The starting design is a 94-residue minibinder that lays two helices against bacterial tRNA pseudouridine synthase A. All the structures and effects on binding described here are computed predictions, not laboratory measurements.

Target sequence: MNIKLIVEYDGTRYHGWQTQPNTATIQETLEKAISTFLGTPTKVTGSGRTDAGVHALGQVVNFHCEREYTPHRMRRALNALTPEDITIKEVEVVPEEFDARRDGRCRVYEYWILNRPTASPFYLNRALHVHEPLDVAAMQHAIECLVGKHDFSSFRAAGCDALSPVREVYQISLKKRGELWVFRIEATAFLRHMVRNIIGTLLEVGRGARTVENFSRLLVNRDRTQAGPTATPQGLYLVEVRY

Starting binder: SAEEEFEPMAANFFALIKELYEKYMDPEASLEDRVWLLRWMIRGLQFLIEDAENHGLEANPIYEKSKRMKEALEKELPIVEAALEEEKRRKSGQ

Co-folded model of the target and the binder:
Amino acid sequence: MNIKLIVEYDGTRYHGWQTQPNTATIQETLEKAISTFLGTPTKVTGSGRTDAGVHALGQVVNFHCEREYTPHRMRRALNALTPEDITIKEVEVVPEEFDARRDGRCRVYEYWILNRPTASPFYLNRALHVHEPLDVAAMQHAIECLVGKHDFSSFRAAGCDALSPVREVYQISLKKRGELWVFRIEATAFLRHMVRNIIGTLLEVGRGARTVENFSRLLVNRDRTQAGPTATPQGLYLVEVRY
Amino acid sequence: SAEEEFEPMAANFFALIKELYEKYMDPEASLEDRVWLLRWMIRGLQFLIEDAENHGLEANPIYEKSKRMKEALEKELPIVEAALEEEKRRKSGQ
């Protein structure tokens, strides 16, 4: 059978999604829990990689197993086999041909910013604290140009293996949610560090160090060295994958 | 059946718990890691207890084994938690 999971995790203690030697990763931890439950080595497919320290509210995973289990019993067992910073929210039997990475049509990320003079213990590893005043209206104007199909080379990290830097952004916003400013972006897929590079550059706009016009020119400059520094990972969440 | 699934599943859970306990006993393990490992092992044992209860398997020796192991770890947890809180106070007083 083919099993789809919706997975939530606090990425703070992990060196990202992708299995690596001698480091704790989300993928390896999930594979260990699933392999333990099934009693056989089992590999998973994830909808997308998240960087070290990045969180997820809705990572999608699938794996194949030969034995039938009720989704309810499997969810309870897997949650007992994962550490406290990883939660299996949903378990679903899906068609054998379903692939969480290939079949994903849209990925949704949020970046959480706490903009106030003081830090908060409630967001220590859950948002980026920015103590300086931000010109949020300028930031909101700057992101408007990112909607649509563009070459995002200016926001791509070195070592990105993507064959094309072209991505389609369906929707983007920066809105207040309680004490947070929440950046939200919906796209087909993302380049390495793309969202965090957008945020790092957008913060320069918010601080008055970069104009809205200069920000928009980054889509035609196609030069990563002209964009801002990569924002820290603790503010970034993989929220949802649509199929 | 649920009964035929229970014993092999429990054996796999105990193998993980043994591995976690070895990490817990590592003299280089931090107090934060020890609390985290204890909570994880307790959660695994709680699942086995509840799964046995949900399927009428309380007569299976694994049920009592799981309860005894969980009780032992639950006695350790507040001791390690108190040590961690004391460590944090000393560091914040520097």
């Amino acid at each position: 059978m083919n099993i789809k999971l919706i997975v939530e995790y606090d990425g703070t203690r992990y060196h990202g999604w992708q299995t690596q030697p001698n480091t704790a990763t989300i993928q390896e931890t999930l594979e260990k829990a699933i392999s333990t439950f099934l009693g056989t080595p089992t590999k998973v497919t994830g909808s997308g990689r998240t960087d070290a320290g990045v969180h997820a509210l809705g990572q999608v995973v699938n794996f194949h197993c030969e034995r039938e289990y009720t989704p309810h019993r499997m969810r309870r067992a897997l949650n007992a086999l994962t550490p406290e910073d990883i939660t299996i929210k949903e378990v679903e039997v899906v068609p054998e041909e379903f692939d969480a990475r290939r079949d994903g049509r849209c990925r949704v990320y949020e970046y959480w910013i706490l903009n106030r003079p003081t830090a908060s213990p409630f967001y220590l590893n859950r948002a980026l604290h920015v103590h300086e005043p931000l010109d949020v209206a300028a930031m909101q104007h700057a992101i408007e140009c990112l909607v649509g199909k563009h070459d995002f080379s200016s926001f791509r990290a070195a070592g990105c293996d993507a064959l094309s830097p072209v991505r389609e952004v369906y929707q983007i916003s920066l809105k207040k949610r309680g004490e947070l400013w929440v950046f939200r972006i919906e796209a087909t897929a993302f380049l390495r560090h793309m969202v965090r590079n957008i945020i790092g550059t957008l913060l320069e706009v918010g601080r008055g160090a970069r104009t809205v016009e200069n920000f928009s020119r980054l889509l035609v400059n196609r030069d990563r060295t002209q964009a801002g520094p990569t924002a820290t990972p603790q503010g970034l969440y993989l929220v949802e994958v649509r199929y | 059946s649920a009964e035929e699934e229970f014993e092999p599943m429990a054996a796999n859970f105990f193998a993980l718990i043994k591995e976690l306990y070895e990490k817990y006993m590592d003299p280089e393990a931090s107090l934060e890691d020890r609390v985290w490992l204890l909570r994880w092992m307790i959660r695994g044992l709680q699942f086995l207890i509840e799964d046995a209860e949900n399927h009428g398997l309380e007569a299976n020796p694994i049920y009592e084994k799981s309860k005894r192991m969980k009780e032992a770890l639950e006695k350790e947890l507040p001791i390690v938690e108190a040590a961690l809180e004391e460590e944090k106070r000393r560091k914040s007083g520097q």

Helix 1 of the binder sets Met9, Phe13 and Leu16 against a hydrophobic patch formed by the target's Phe37, Ala77, Ala80 and Leu81. Helix 2 adds Phe47 to that patch and spans the charged ground on either side, from the target loop carrying Glu84 to the target's Arg73 and Arg76. This design is our first reference, and a variant replaces the reference only by improving on it.

## Round 1: H55D

Set against the reference, H55D is predicted to bind about equally well. His55, on helix 2, leans on the target's Arg73. An aspartate might have paired with that arginine, but it finds no steady partner, and the binder's Met9 picks up a contact with Arg73. The histidine stays.

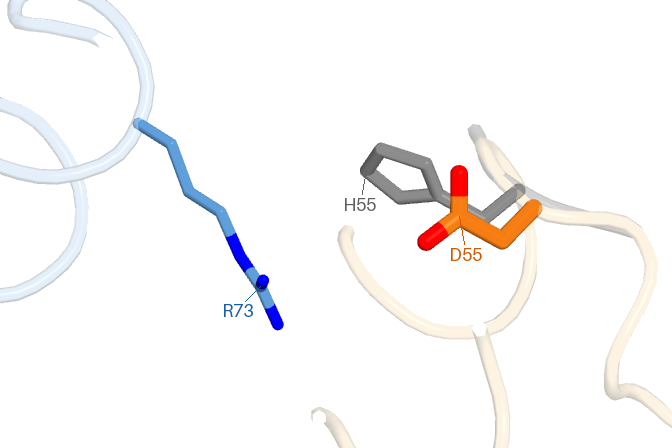
H55D beside the target's Arg73, with the old side chain gray, the new one orange and target residues blue. These views use one predicted model apiece and draw its polar contacts as dashes; the text counts only contacts that most of the models share.

## Round 2: F47W

Once F47W is made, the binder is expected to grip about as tightly as the reference. The larger ring keeps the target's Ala77 and Ala80, leaves Arg76 and reaches Phe37 and Leu81. Meanwhile the binder's Phe13 loses both alanines, so gains and losses may cancel. We keep Phe47.

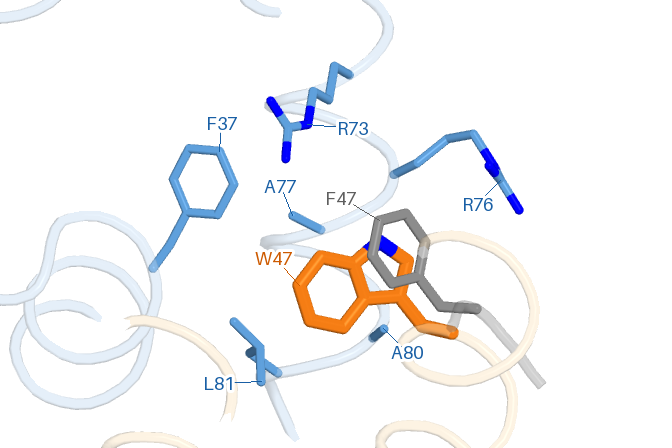
F47W among the target's Phe37, Arg73, Arg76, Ala77, Ala80 and Leu81.

## Round 3: W36R

When you put W36R into the binder, predicted affinity rises sharply. Trp36, on helix 2, lies against the target's Pro83 and Glu84. Arginine still rests on Glu84 and now forms a salt bridge with it. That pairing probably suits this polar edge well enough to outweigh both the closeness of the target's Arg13 and a lost bridge from the binder's Asp51 to the target's Arg76. This becomes the reference.

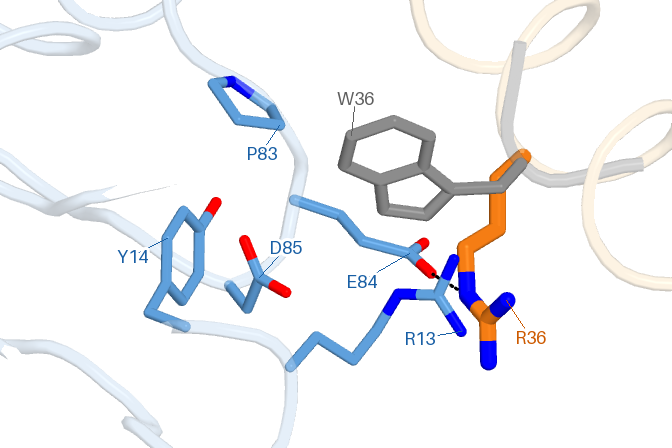
W36R with the target's Arg13, Tyr14, Pro83, Glu84 and Asp85.

## Round 4: R43F

Compared with the new reference, R43F comes out far worse in the prediction. Arg43, on helix 2, hydrogen-bonds to the backbone of the target's Thr82 and lies along Glu84. Phenylalanine cannot donate that bond and only grazes the target's Ala80, so an anchor to the loop seems to be lost. Arg43 stays.

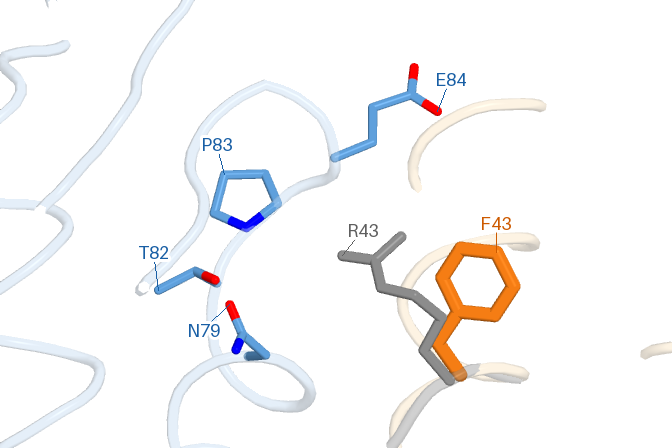
R43F with the target's Asn79, Thr82, Pro83 and Glu84.

## Round 5: F13W

With F13W made, the modelled grip is much looser than the reference's. Phe13 nestles against the target's Ala77, Ala80 and Leu81. Tryptophan trades Ala80 for the target's Phe37, and the binder's Leu16 comes off Leu81. The indole is probably too bulky to let helix 1 seat as before, and the change is dropped.

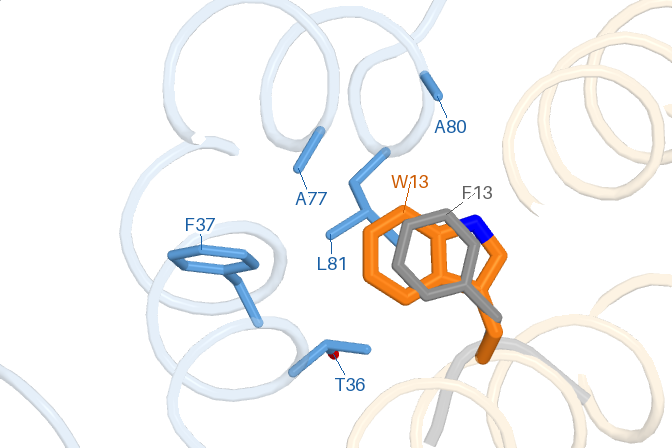
F13W among the target's Thr36, Phe37, Ala77, Ala80 and Leu81.

## Round 6: E50L

Put in E50L, and computed affinity falls steeply. Glu50, on helix 2, forms a salt bridge with the target's Arg76, which leucine hardly reaches. The binder's Arg36 also loses its packing against the target's Glu84. A hydrophobic side chain is presumably a poor neighbour for the charged tip of Arg76, and Glu50 is kept.

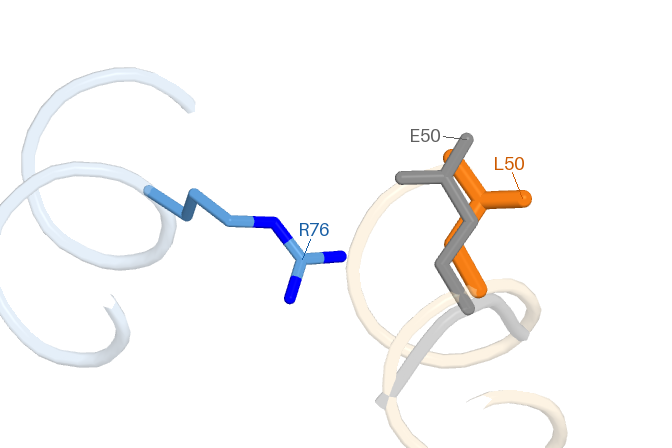
E50L beside the target's Arg76.

## Round 7: G44A

Against the reference, G44A is predicted to bind better. Glycine and alanine both just brush the target's Ala80, so the contacts do not explain the gain. Alanine favors helical structure and may steady helix 2 in the middle of its binding face. The reference now carries W36R+G44A.

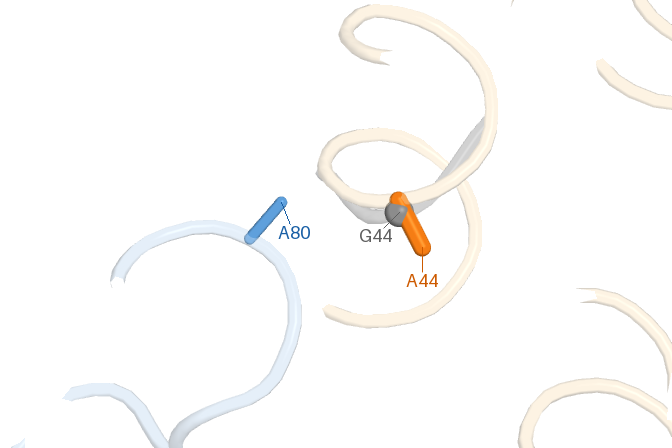
G44A opposite the target's Ala80.

## Round 8: D51Q

Once D51Q is made, the binder is predicted to hold far more loosely. Asp51, on helix 2, forms a salt bridge with the target's Arg73, whereas neutral glutamine only skims Arg76. The binder's Met9 and Phe13 also lose hydrophobic contacts, and new bridges to the target's Glu84 and Asp85 apparently cannot compensate. The charge seems to pin this end of the helix, and Asp51 stays.

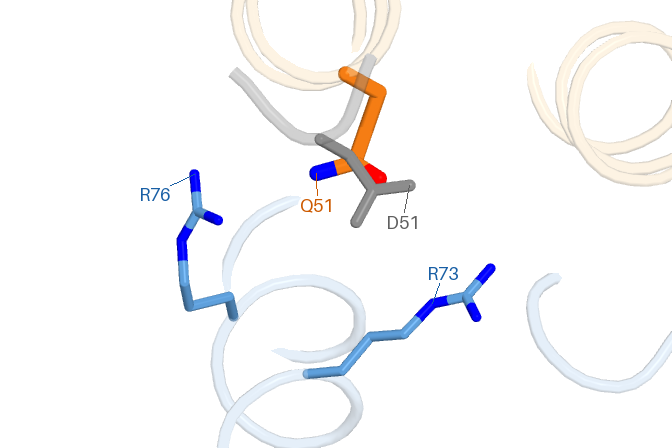
D51Q with the target's Arg73 and Arg76.

## Round 9: E50Q

When you introduce E50Q, predicted affinity holds roughly level. Glutamine gives up the salt bridge but still lies against the target's Arg76. Read alongside the leucine result, this suggests that position 50 needs a polar side chain that stays with the arginine, charged or not. The reference is unchanged.

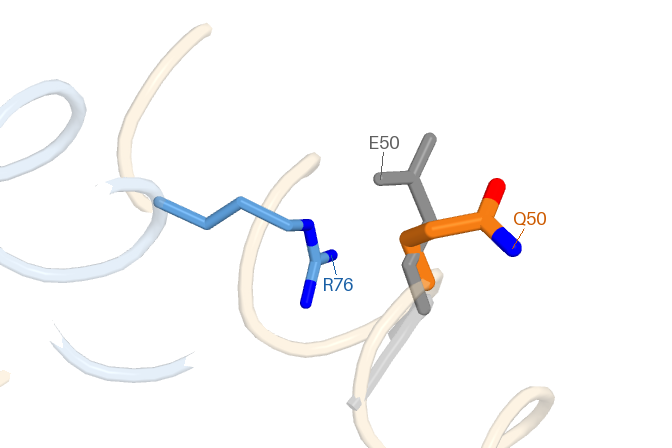
E50Q beside the target's Arg76.

## Round 10: H55L

Relative to the reference, H55L improves modelled binding. Leucine makes less contact with the target's Arg73 than histidine does, and the binder's Phe13 slips off the target's Ala80, so the contacts offer no explanation. Leucine's preference for helices, which aspartate lacks, may contribute. The reference becomes W36R+G44A+H55L.

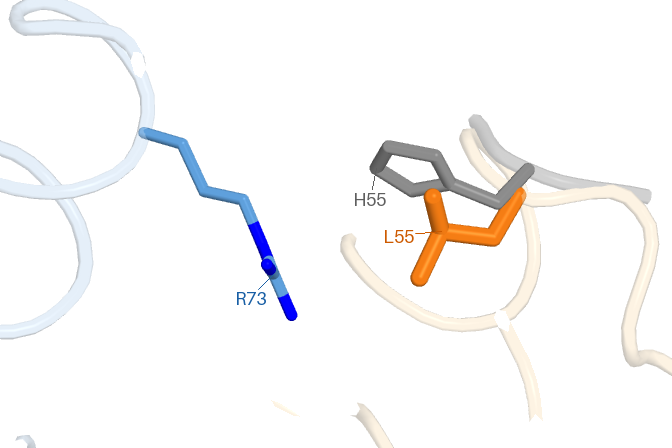
H55L beside the target's Arg73.

## Round 11: W40L

With W40L in place, the expected grip is about that of the reference. Trp40, on helix 2, covers the target's Leu81, Thr82 and Pro83 and hydrogen-bonds to the backbone of Ala80 and Thr82. Leucine keeps only the packing against Leu81 and Thr82. New salt bridges from the binder's Arg36 and Arg39 to the target's Asp85 and Glu84, respectively, may make up the difference. We keep Trp40.

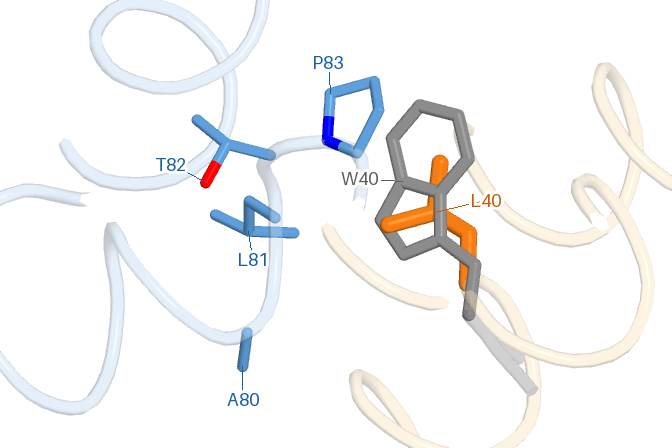
W40L with the target's Ala80, Leu81, Thr82 and Pro83.

## Round 12: R36K

Put R36K into the binder, and computed affinity stays about the same. Lysine preserves the salt bridge to the target's Glu84 and likewise sits near the target's Arg13. This supports the idea that the positive charge matters more here than the group carrying it. Arg36 remains.

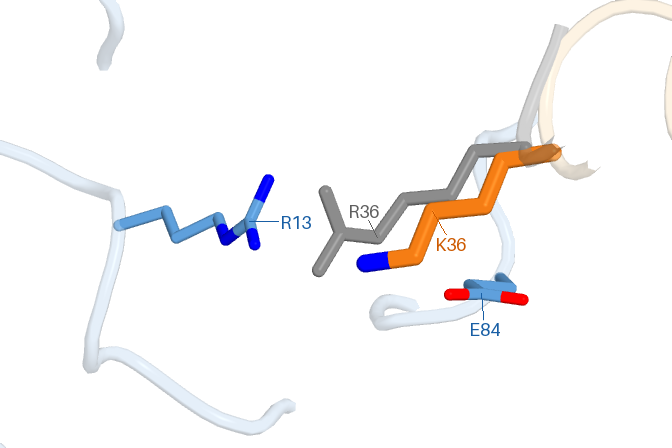
R36K with the target's Arg13 and Glu84.

## Round 13: F13L

Next to the reference, F13L is predicted to bind far worse. Phe13 at this stage touches the target's Ala77 and Leu81, while leucine reaches only Leu81. With both a larger and a smaller side chain faring badly, this spot on helix 1 appears closely fitted to phenylalanine, which stays.

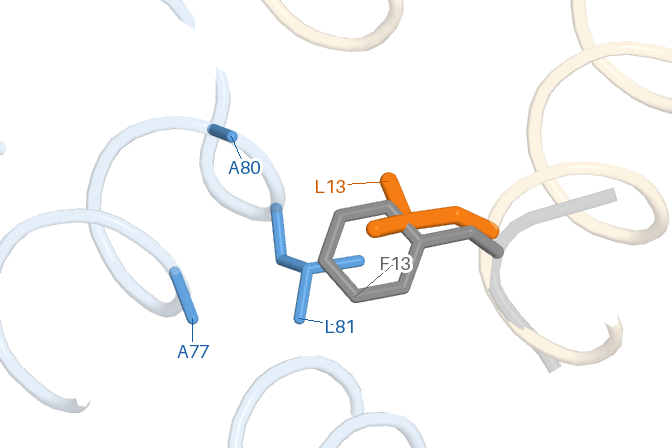
F13L among the target's Ala77, Ala80 and Leu81.

## Round 14: A44R

Once A44R is made, the modelled grip loosens greatly. Where alanine just brushes the target's Ala80, arginine hydrogen-bonds to the backbone of Ala80 and Leu81 and presses on Leu81. However, the binder's Leu16 loses Leu81, and its Glu32 loses a salt bridge to the target's Arg13. The long side chain probably makes room for itself at the expense of the wider fit. Ala44 is kept.

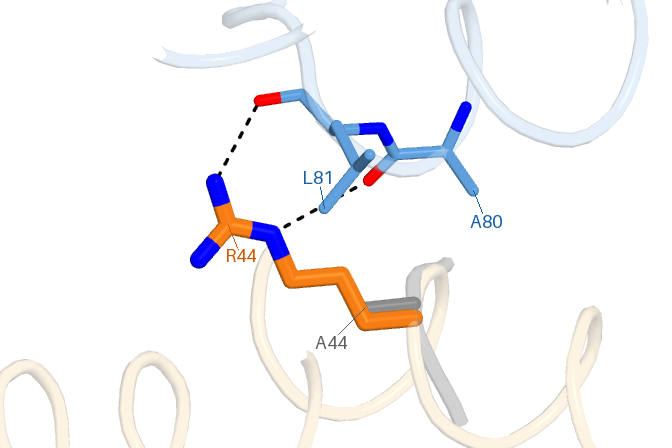
A44R opposite the target's Ala80 and Leu81.

## Round 15: N12E

When you introduce N12E, predicted affinity drops sharply. Asn12, on helix 1, hydrogen-bonds to the backbone of the target's Thr36. Glutamate touches the target's Thr36 and Gly39 but loses that bond, plausibly because a carboxylate has no hydrogen to donate. Asn12 stays.

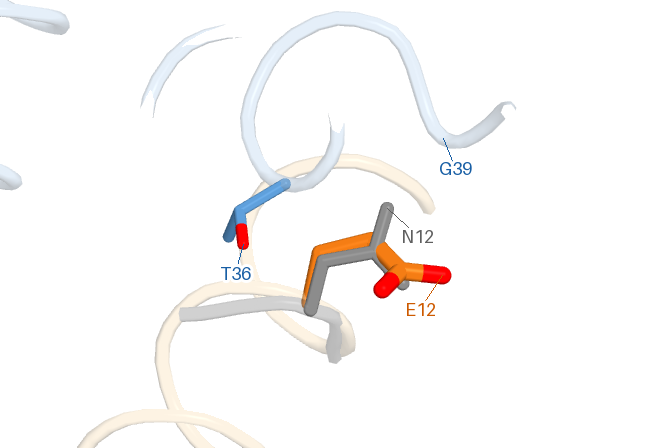
N12E with the target's Thr36 and Gly39.

## Round 16: F47L

Against the reference, F47L gives far weaker computed binding. Leucine meets the same target residues as phenylalanine, Arg76, Ala77 and Ala80, so the partners alone do not explain it. Since tryptophan is tolerated in round 2, a broad aromatic face may be needed to cover the small alanines. Phe47 is retained.

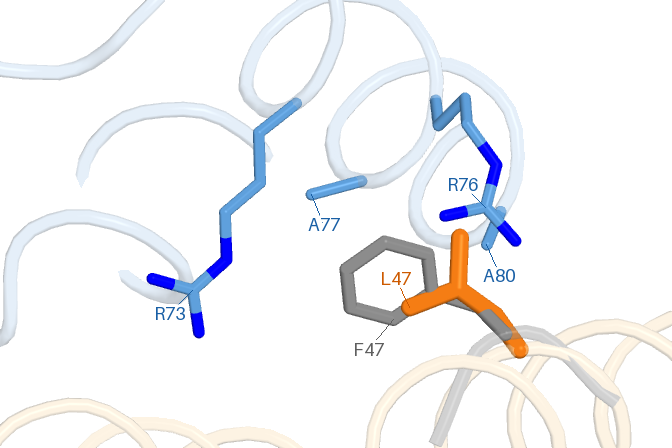
F47L among the target's Arg73, Arg76, Ala77 and Ala80.

## What this target wants

The best design overall is W36R+G44A+H55L, which has a confidently modelled interface and is predicted to bind far better than the start.

Final binder: SAEEEFEPMAANFFALIKELYEKYMDPEASLEDRVRLLRWMIRALQFLIEDAENLGLEANPIYEKSKRMKEALEKELPIVEAALEEEKRRKSGQ

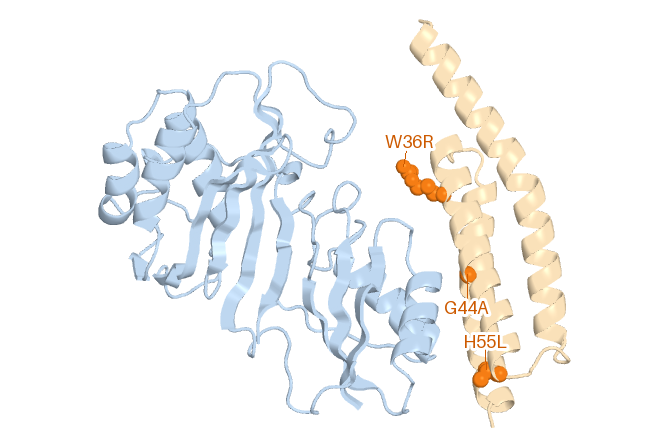
The whole final complex, with the target pale blue, the binder pale orange and the side chains changed by W36R+G44A+H55L as orange spheres.

The predictions favor an aromatic centre over the target's Ala77, Ala80 and Leu81, with phenylalanine at binder position 13 and phenylalanine or tryptophan at 47. Nearby, position 44 does best with a small alanine, while 40 accepts tryptophan or leucine. On either side, the binder's Asn12 and Arg43 appear to anchor it through hydrogen bonds to the target's backbone.

At the edges, the predictions favor arginine or lysine at binder position 36 for the target's Glu84, aspartate at 51 for the target's Arg73, and glutamate or glutamine at 50 for the target's Arg76. Leucine is preferred at 55, though it makes little contact. They disfavor leucine at 13, 47 or 50, extra bulk at 13, arginine at 44, a neutral amide at 51, and giving up the hydrogen-bond donors at 12 and 43.